# Variants of a minibinder against RidA

The target was RidA from Betaproteobacteria, a YjgF/YER057c/UK114 family deaminase that clears reactive enamine intermediates. The site comprised a helix with small hydrophobic side chains set among charged ones, the neighbouring loops and the C-terminal tail.

Target sequence: MKIERFDANERMCDMVATGQLVFVSGQVPDTLDATIEQQTNEVLRKLDVMLARAGTDKSRLLTTTIYLSDFRHYAGLNSAWDQWVDKRSPPARDCFKLELANPGWKVEIVATAVRPSYAL

The 90-residue binder faced this site with its first two helices.

Starting sequence: SKSIQKDTRLLIPSYKDALADLKASEDEDEQEDLKEYLTILARAANEMLAELAAKDGPNDPVTVELKKQIIAVVAEGKAAIAKKEAENNQ

This is the structural model for those sequences.
Amino acid sequence: MKIERFDANERMCDMVATGQLVFVSGQVPDTLDATIEQQTNEVLRKLDVMLARAGTDKSRLLTTTIYLSDFRHYAGLNSAWDQWVDKRSPPARDCFKLELANPGWKVEIVATAVRPSYAL
Amino acid sequence: SKSIQKDTRLLIPSYKDALADLKASEDEDEQEDLKEYLTILARAANEMLAELAAKDGPNDPVTVELKKQIIAVVAEGKAAIAKKEAENNQ
């Protein structure tokens, strides 16, 4: 079984795919002084790009795990999420509050997906 | 926006790598998978270009340059797909 690794260095990679299964590491925002809505849009855009690089898209998400630095961000998260999500094929979504590795990150999203059975 | 620009740039090497694999492939099933992969990447790239144009303006120099690069590599991809299809229909 072939394991594909994306953007690998000595410590980690950003995404792993094997057969039909895709595992995306936690995506984090780039703009630290942005609102929760802006940070969520950045993270979701990154996820769209990662899924495309794996040969899939958000309609084939399985799970998303969302980490918020503060529960007060929940409404702003959902404002951005509801504009982005594929409403015909929403993922199994969890949302937790916890301290993120960078205090400027308001949100981090981990995802899994399936892709067509590409032999790549 | 530098964040959108960075994300858009990631799609170009992925497309080029998949294109090289298509050109080298002799397996028709693999070729069909690679054609679909190139289609997915091109769609994502066009969506990111639309986002850049909306955010930074359609005449932003970085947006114009990324658009030129994406158009060029996708045109090469379409030509390679057509060539493989002609070879398989001999």

All structures and effects on binding described here came from computation rather than experiment. Each variant was built on, and compared with, the template, meaning the best design up to that point. Residues belong to the binder unless assigned to the target.

## Helix 1 beside the target's tail

D21K reversed the charge of Asp21, a helix 1 residue with no consistent target partner. The predicted effect was positive, and the variant became the template. Lys21 only grazed target Leu120, so the gain may have been electrostatic, with an acid removed near the target's C-terminus.

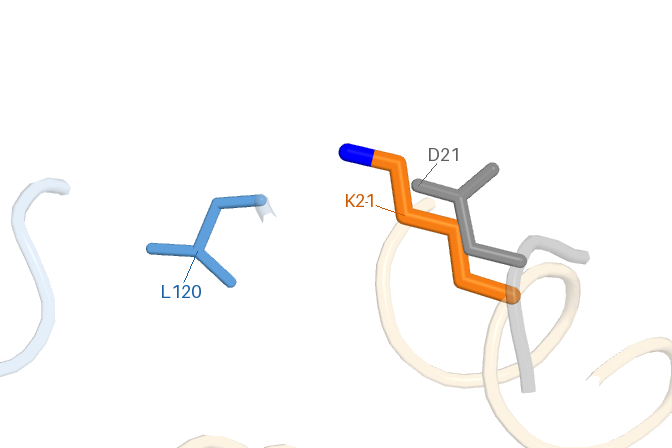
D21K beside target Leu120, with the old side chain in gray, the new one in orange and the target in blue. These views use one predicted model apiece and draw its polar contacts as dashes; a bond that most other predictions lack is treated as absent in the text.

## The target helix and its Asp30 loop

L11W/L41D changed Leu11 in helix 1, which rested on target Val49, and Leu41 in helix 2, which rested on target Ala52. The predicted effect was strongly negative. No reliable complex emerged. A bulky ring could have crowded this hydrophobic patch, and an acid would be costly to bury there.

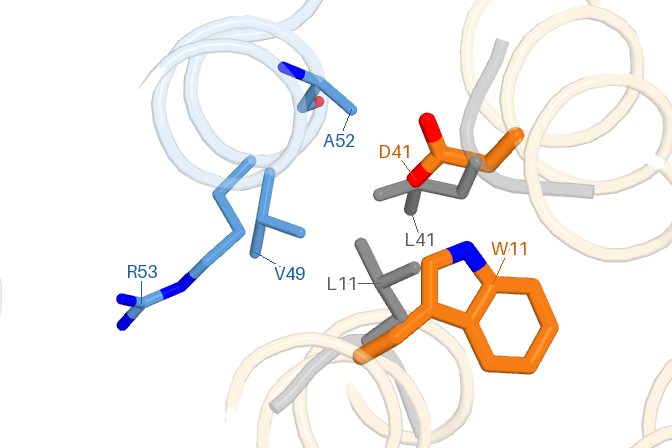
L11W/L41D overlaid on the template's pose, with target Val49, Ala52 and Arg53.

In L10W/R43N, Leu10 had lain against target Val49 and Arg53, while Arg43 in helix 2 had brushed target Asp57. This pair had a large negative predicted effect. The binder's placement became uncertain, perhaps because tryptophan overfilled the leucine's space, though neither mutation was isolated.

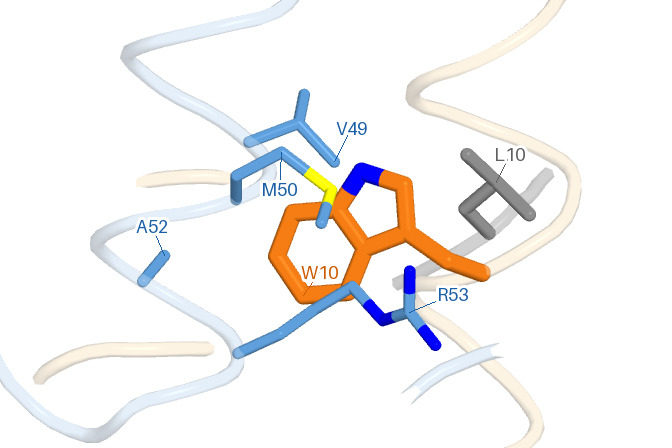
L10W superimposed on the template's pose, near target Val49 and Arg53.

S3H/E51Q altered Ser3, at the start of helix 1 and hydrogen-bonded to target Asp30, and Glu51, in helix 2 and salt-bridged to target Arg45. The predicted effect was sharply negative. The complex could not be modelled with confidence. Glutamine cannot form the salt bridge, which may have contributed.

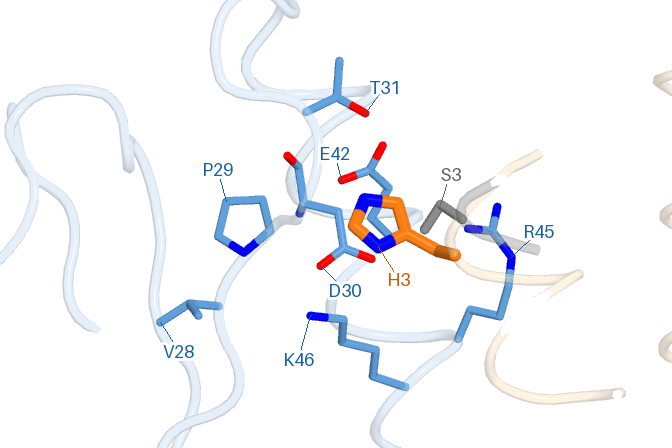
S3H overlaid on the template's pose, with target Asp30, Glu42 and Arg45.

D7G/S14W replaced two helix 1 residues: Asp7, which leaned on target Arg45 and Lys46, and Ser14, which just reached target Arg53. A strongly negative effect was predicted. There was no dependable pose to inspect, but glycine could have loosened the helix, and tryptophan may have lacked room.

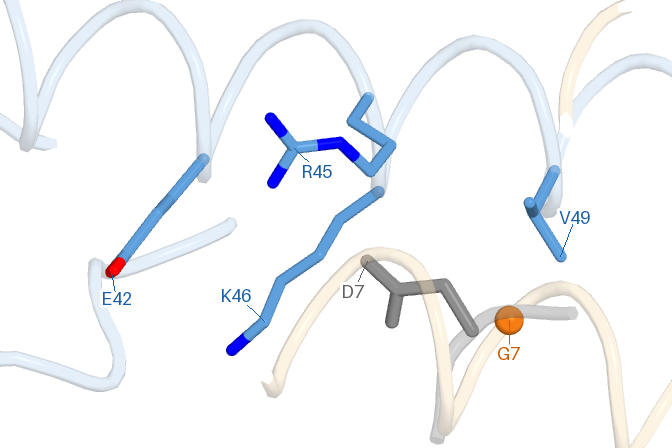
D7G placed on the template's pose, near target Arg45, Lys46 and Val49.

S3H alone changed the serine bonded to target Asp30. Its predicted effect was negative. His3 kept that bond, but Lys6 lost both its salt bridge to target Asp30 and its proximity to target Lys46, suggesting that the ring disturbed its neighbours. The penalty was smaller than for S3H/E51Q, implying that E51Q had added to that loss.

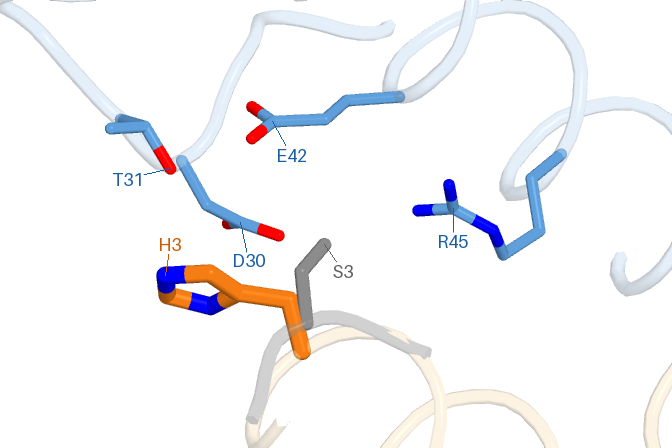
S3H with target Asp30, Thr31, Glu42 and Arg45.

L10W/D33W put tryptophan in place of Leu10, on target Val49 and Arg53, and of Asp33 in helix 2, on target Tyr118. The predicted effect was heavily negative. No convincing binding mode remained. Both L10W variants had now fared badly, which cast suspicion on that mutation without isolating it.

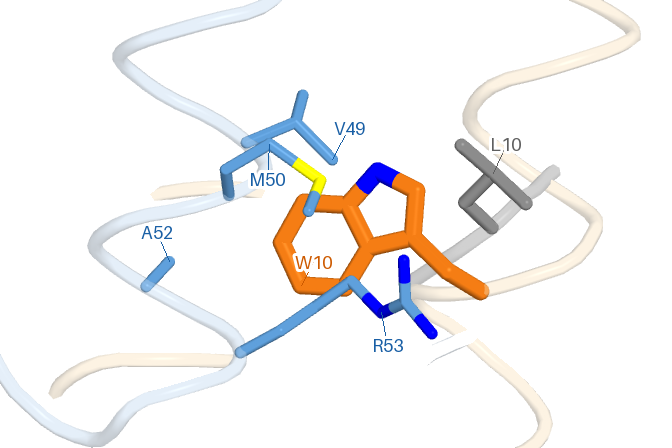
L10W laid over the template's pose, beside target Val49, Ala52 and Arg53.

I4T/K6N changed Ile4, which touched target Arg45, and Lys6, which paired with target Asp30 while lying near target Lys46. Together these helix 1 mutations had a large negative predicted effect. The pose was unreliable, and either reduced packing or the lost charge could have been responsible.

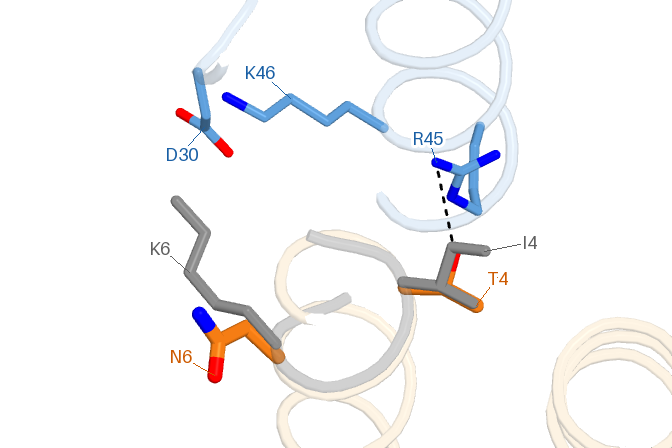
I4T/K6N with target Asp30, Arg45 and Lys46.

K6Y changed only the lysine between target Asp30 and Lys46. The predicted effect was again strongly negative. The binder could not be placed confidently. Together with I4T/K6N, this suggested that position 6 preferred a flexible, positively charged side chain.

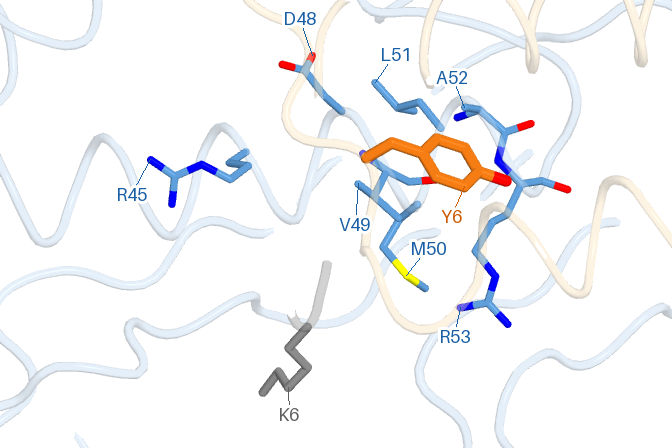
K6Y overlaid on the template's pose, with target helix residues including Arg45, Val49 and Arg53.

## The rim and the target's terminal segments

D17K replaced Asp17, a helix 1 acid with no regular target contact. The predicted effect was positive, and Lys17 was carried forward. It lightly touched target Glu4, so attraction may have replaced repulsion. Tyr37 also gained contact with target Tyr118. Lys6 lost its bridge to target Asp30, so that bridge alone probably did not explain the sensitivity of position 6.

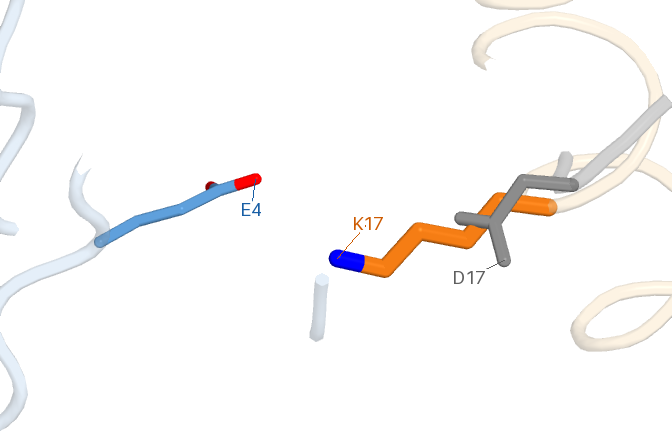
D17K beside target Glu4.

E36Y/Y37T altered adjacent helix 2 residues. Glu36 had formed a salt bridge with target Arg60, while Tyr37 had contacted target Arg53, Gly55 and Tyr118, hydrogen-bonding to the backbone of the first. With a positive predicted effect, this variant became the template. Tyr36 lay against target Arg60 and Pro116, and Thr37 touched target Gly55 and bonded to the backbone of target Ala119. Glu30 reached target Tyr118, and Asp33 gained target Pro116 and a bond to the target's Tyr118 backbone, although Ile40 left target Gly55. Jointly, the mutations seemed to seat the tail more closely against helix 2.

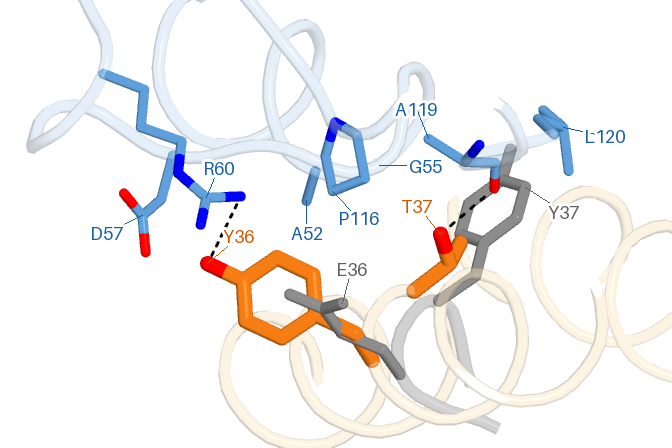
E36Y/Y37T with target Gly55, Arg60, Pro116 and Ala119.

## Along the helical face and out to the tail

S14V/L41F replaced Ser14, now hydrogen-bonded to target Arg53, and Leu41, which sat on target Ala52. The predicted effect was negative by a wide margin. Both new side chains touched target Ala52, and Val14 met target Arg53 without the bond. Leu10 lost target Arg53, Thr37 lost target Gly55, and Lys17 lost a salt bridge it had formed with target Glu4. Added bulk may have wedged the surfaces apart.

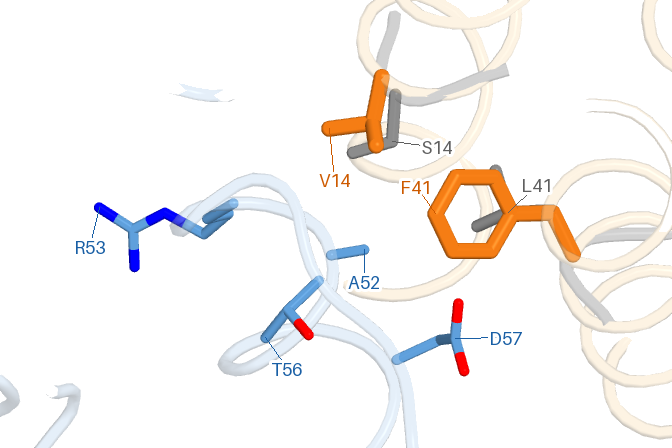
S14V/L41F near target Ala52 and Arg53, with the old binder overlaid on the new pose.

D33L/L34G changed helix 2 opposite the tail. Asp33 had contacted target Pro116 and Tyr118 and bonded to the backbone of target Ser117 and Tyr118, while Leu34 had skimmed the target's last three residues. A large negative effect was predicted. Leu33 touched target Arg115 and Tyr118 without those bonds, and Gly34 made no lasting contact. Lys17, Lys21 and Glu30 lost target contacts, while Lys6 regained its bridge to target Asp30. Lost hydrogen bonds and a more flexible helix were both plausible causes.

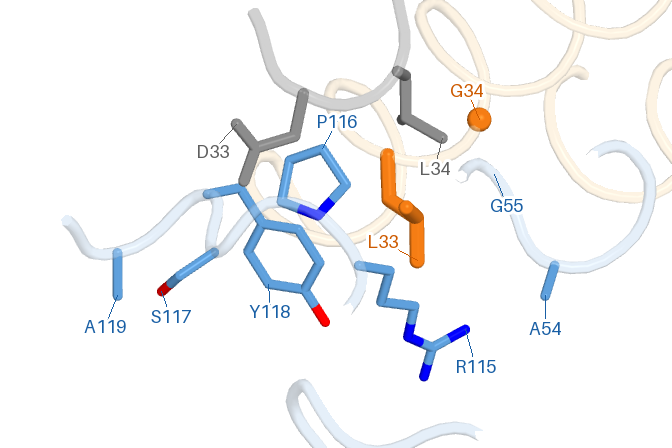
D33L/L34G with target residues including Arg115, Pro116, Ser117 and Tyr118.

K21R/E51D preserved both charges. Lys21 had by now rested on target Leu120, near target Lys2, and Glu51 had paired with target Arg45. The predicted effect was negative. Arg21 only grazed target Tyr118 and Leu120, Asp51 scarcely reached target Arg45, and Thr37 lost its bond to target Ala119. Length and shape appeared to matter as well as charge, though the two contributions could not be separated.

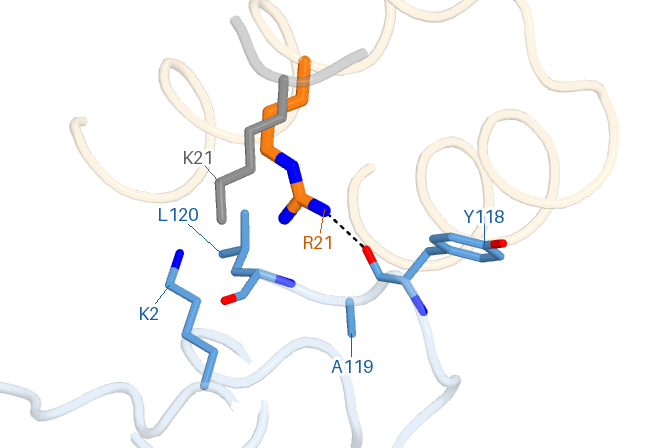
K21R with target Lys2, Tyr118, Ala119 and Leu120.

## Around target Arg45 and Val49

A44V/M48V changed two helix 2 residues: Ala44, in faint contact with target Ala52, and Met48, which lay across target Arg45 and Val49. The predicted effect was positive, and both valines entered the template. Val44 packed against target Asp48, Val49 and Ala52, while Val48 retained target Arg45. Shifting bulk by one helical turn probably improved the fit.

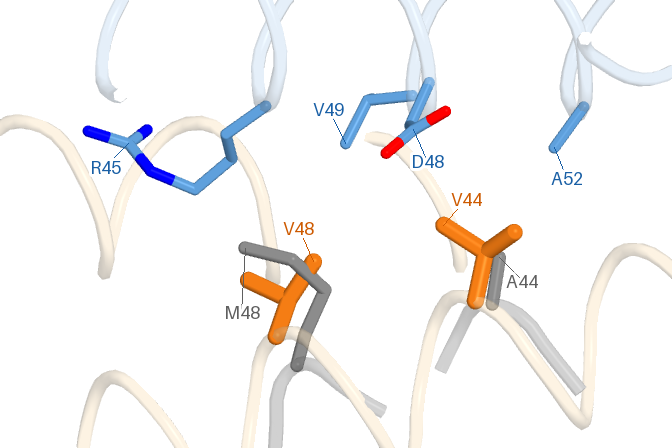
A44V/M48V with target Arg45, Asp48, Val49 and Ala52.

D7L put leucine in place of Asp7, which formed a salt bridge with target Arg45 in this template. Its predicted effect was strongly negative. Leu7 touched target Arg45, Lys46 and Val49, but the bridge was gone, as were hydrogen bonds from Ser3, Lys21 and Thr37 to target Arg45, Leu120 and Ala119, respectively. Hydrophobic contact apparently could not replace an acid beside this basic patch, consistent with D7G/S14W.

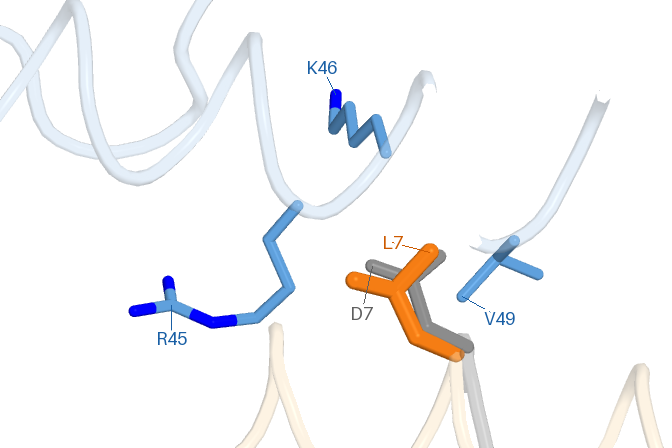
D7L with target Arg45, Lys46 and Val49.

## Helix 3 and the interface as a whole

I71D introduced an acid at Ile71, a helix 3 residue without a persistent target contact. The predicted effect was essentially neutral, and the template was retained. Asp71 likewise had no target partner, which probably explained the indifference.

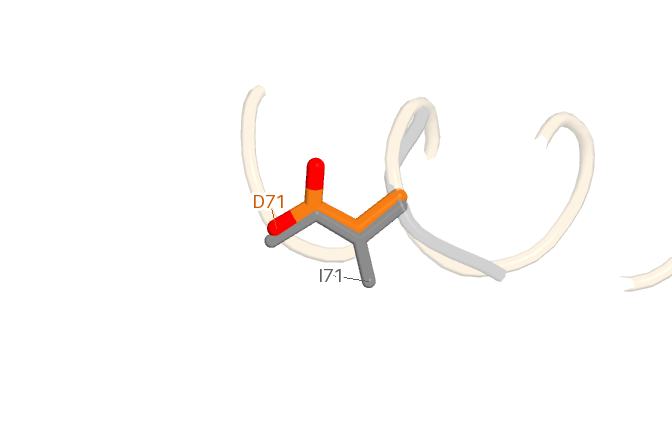
I71D, with no target residue near enough to be drawn.

The best design overall carried D17K/D21K/E36Y/Y37T/A44V/M48V. Relative to the start, the combined predicted effect was strongly positive, and the interface was modelled with confidence.

Final sequence: SKSIQKDTRLLIPSYKKALAKLKASEDEDEQEDLKYTLTILARVANEVLAELAAKDGPNDPVTVELKKQIIAVVAEGKAAIAKKEAENNQ

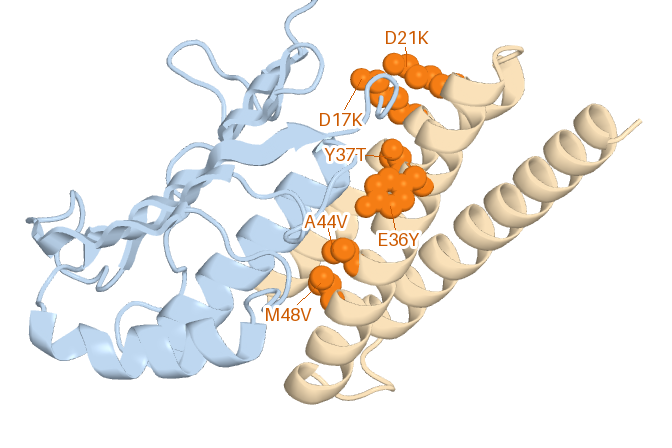
The final complex, with the target in pale blue, the binder in pale orange and the side chains changed from the start as orange spheres.

The predictions favored a compact hydrophobic centre, with Leu10, Leu11, Leu41 and Val44 covering target Val49 and Ala52, and a small, polar Ser14 beside target Arg53. Around target Arg45 they favored two acids, Asp7 and the longer Glu51, supported by packing from Ile4 and Val48. Nearby, they preferred a small hydrogen-bonding Ser3 and a lysine at position 6.

Toward the target's termini, lysines were preferred to aspartates at positions 17 and 21. The tail and adjacent loop were best matched by aromatic Tyr36 together with small, polar Thr37, and by Asp33 bonding to the target backbone. Although many mutations were seen only in pairs, the predictions argued against large rings or buried charge in the centre, glycine in the contacting helices, and loss of the acids facing target Arg45 or the tail.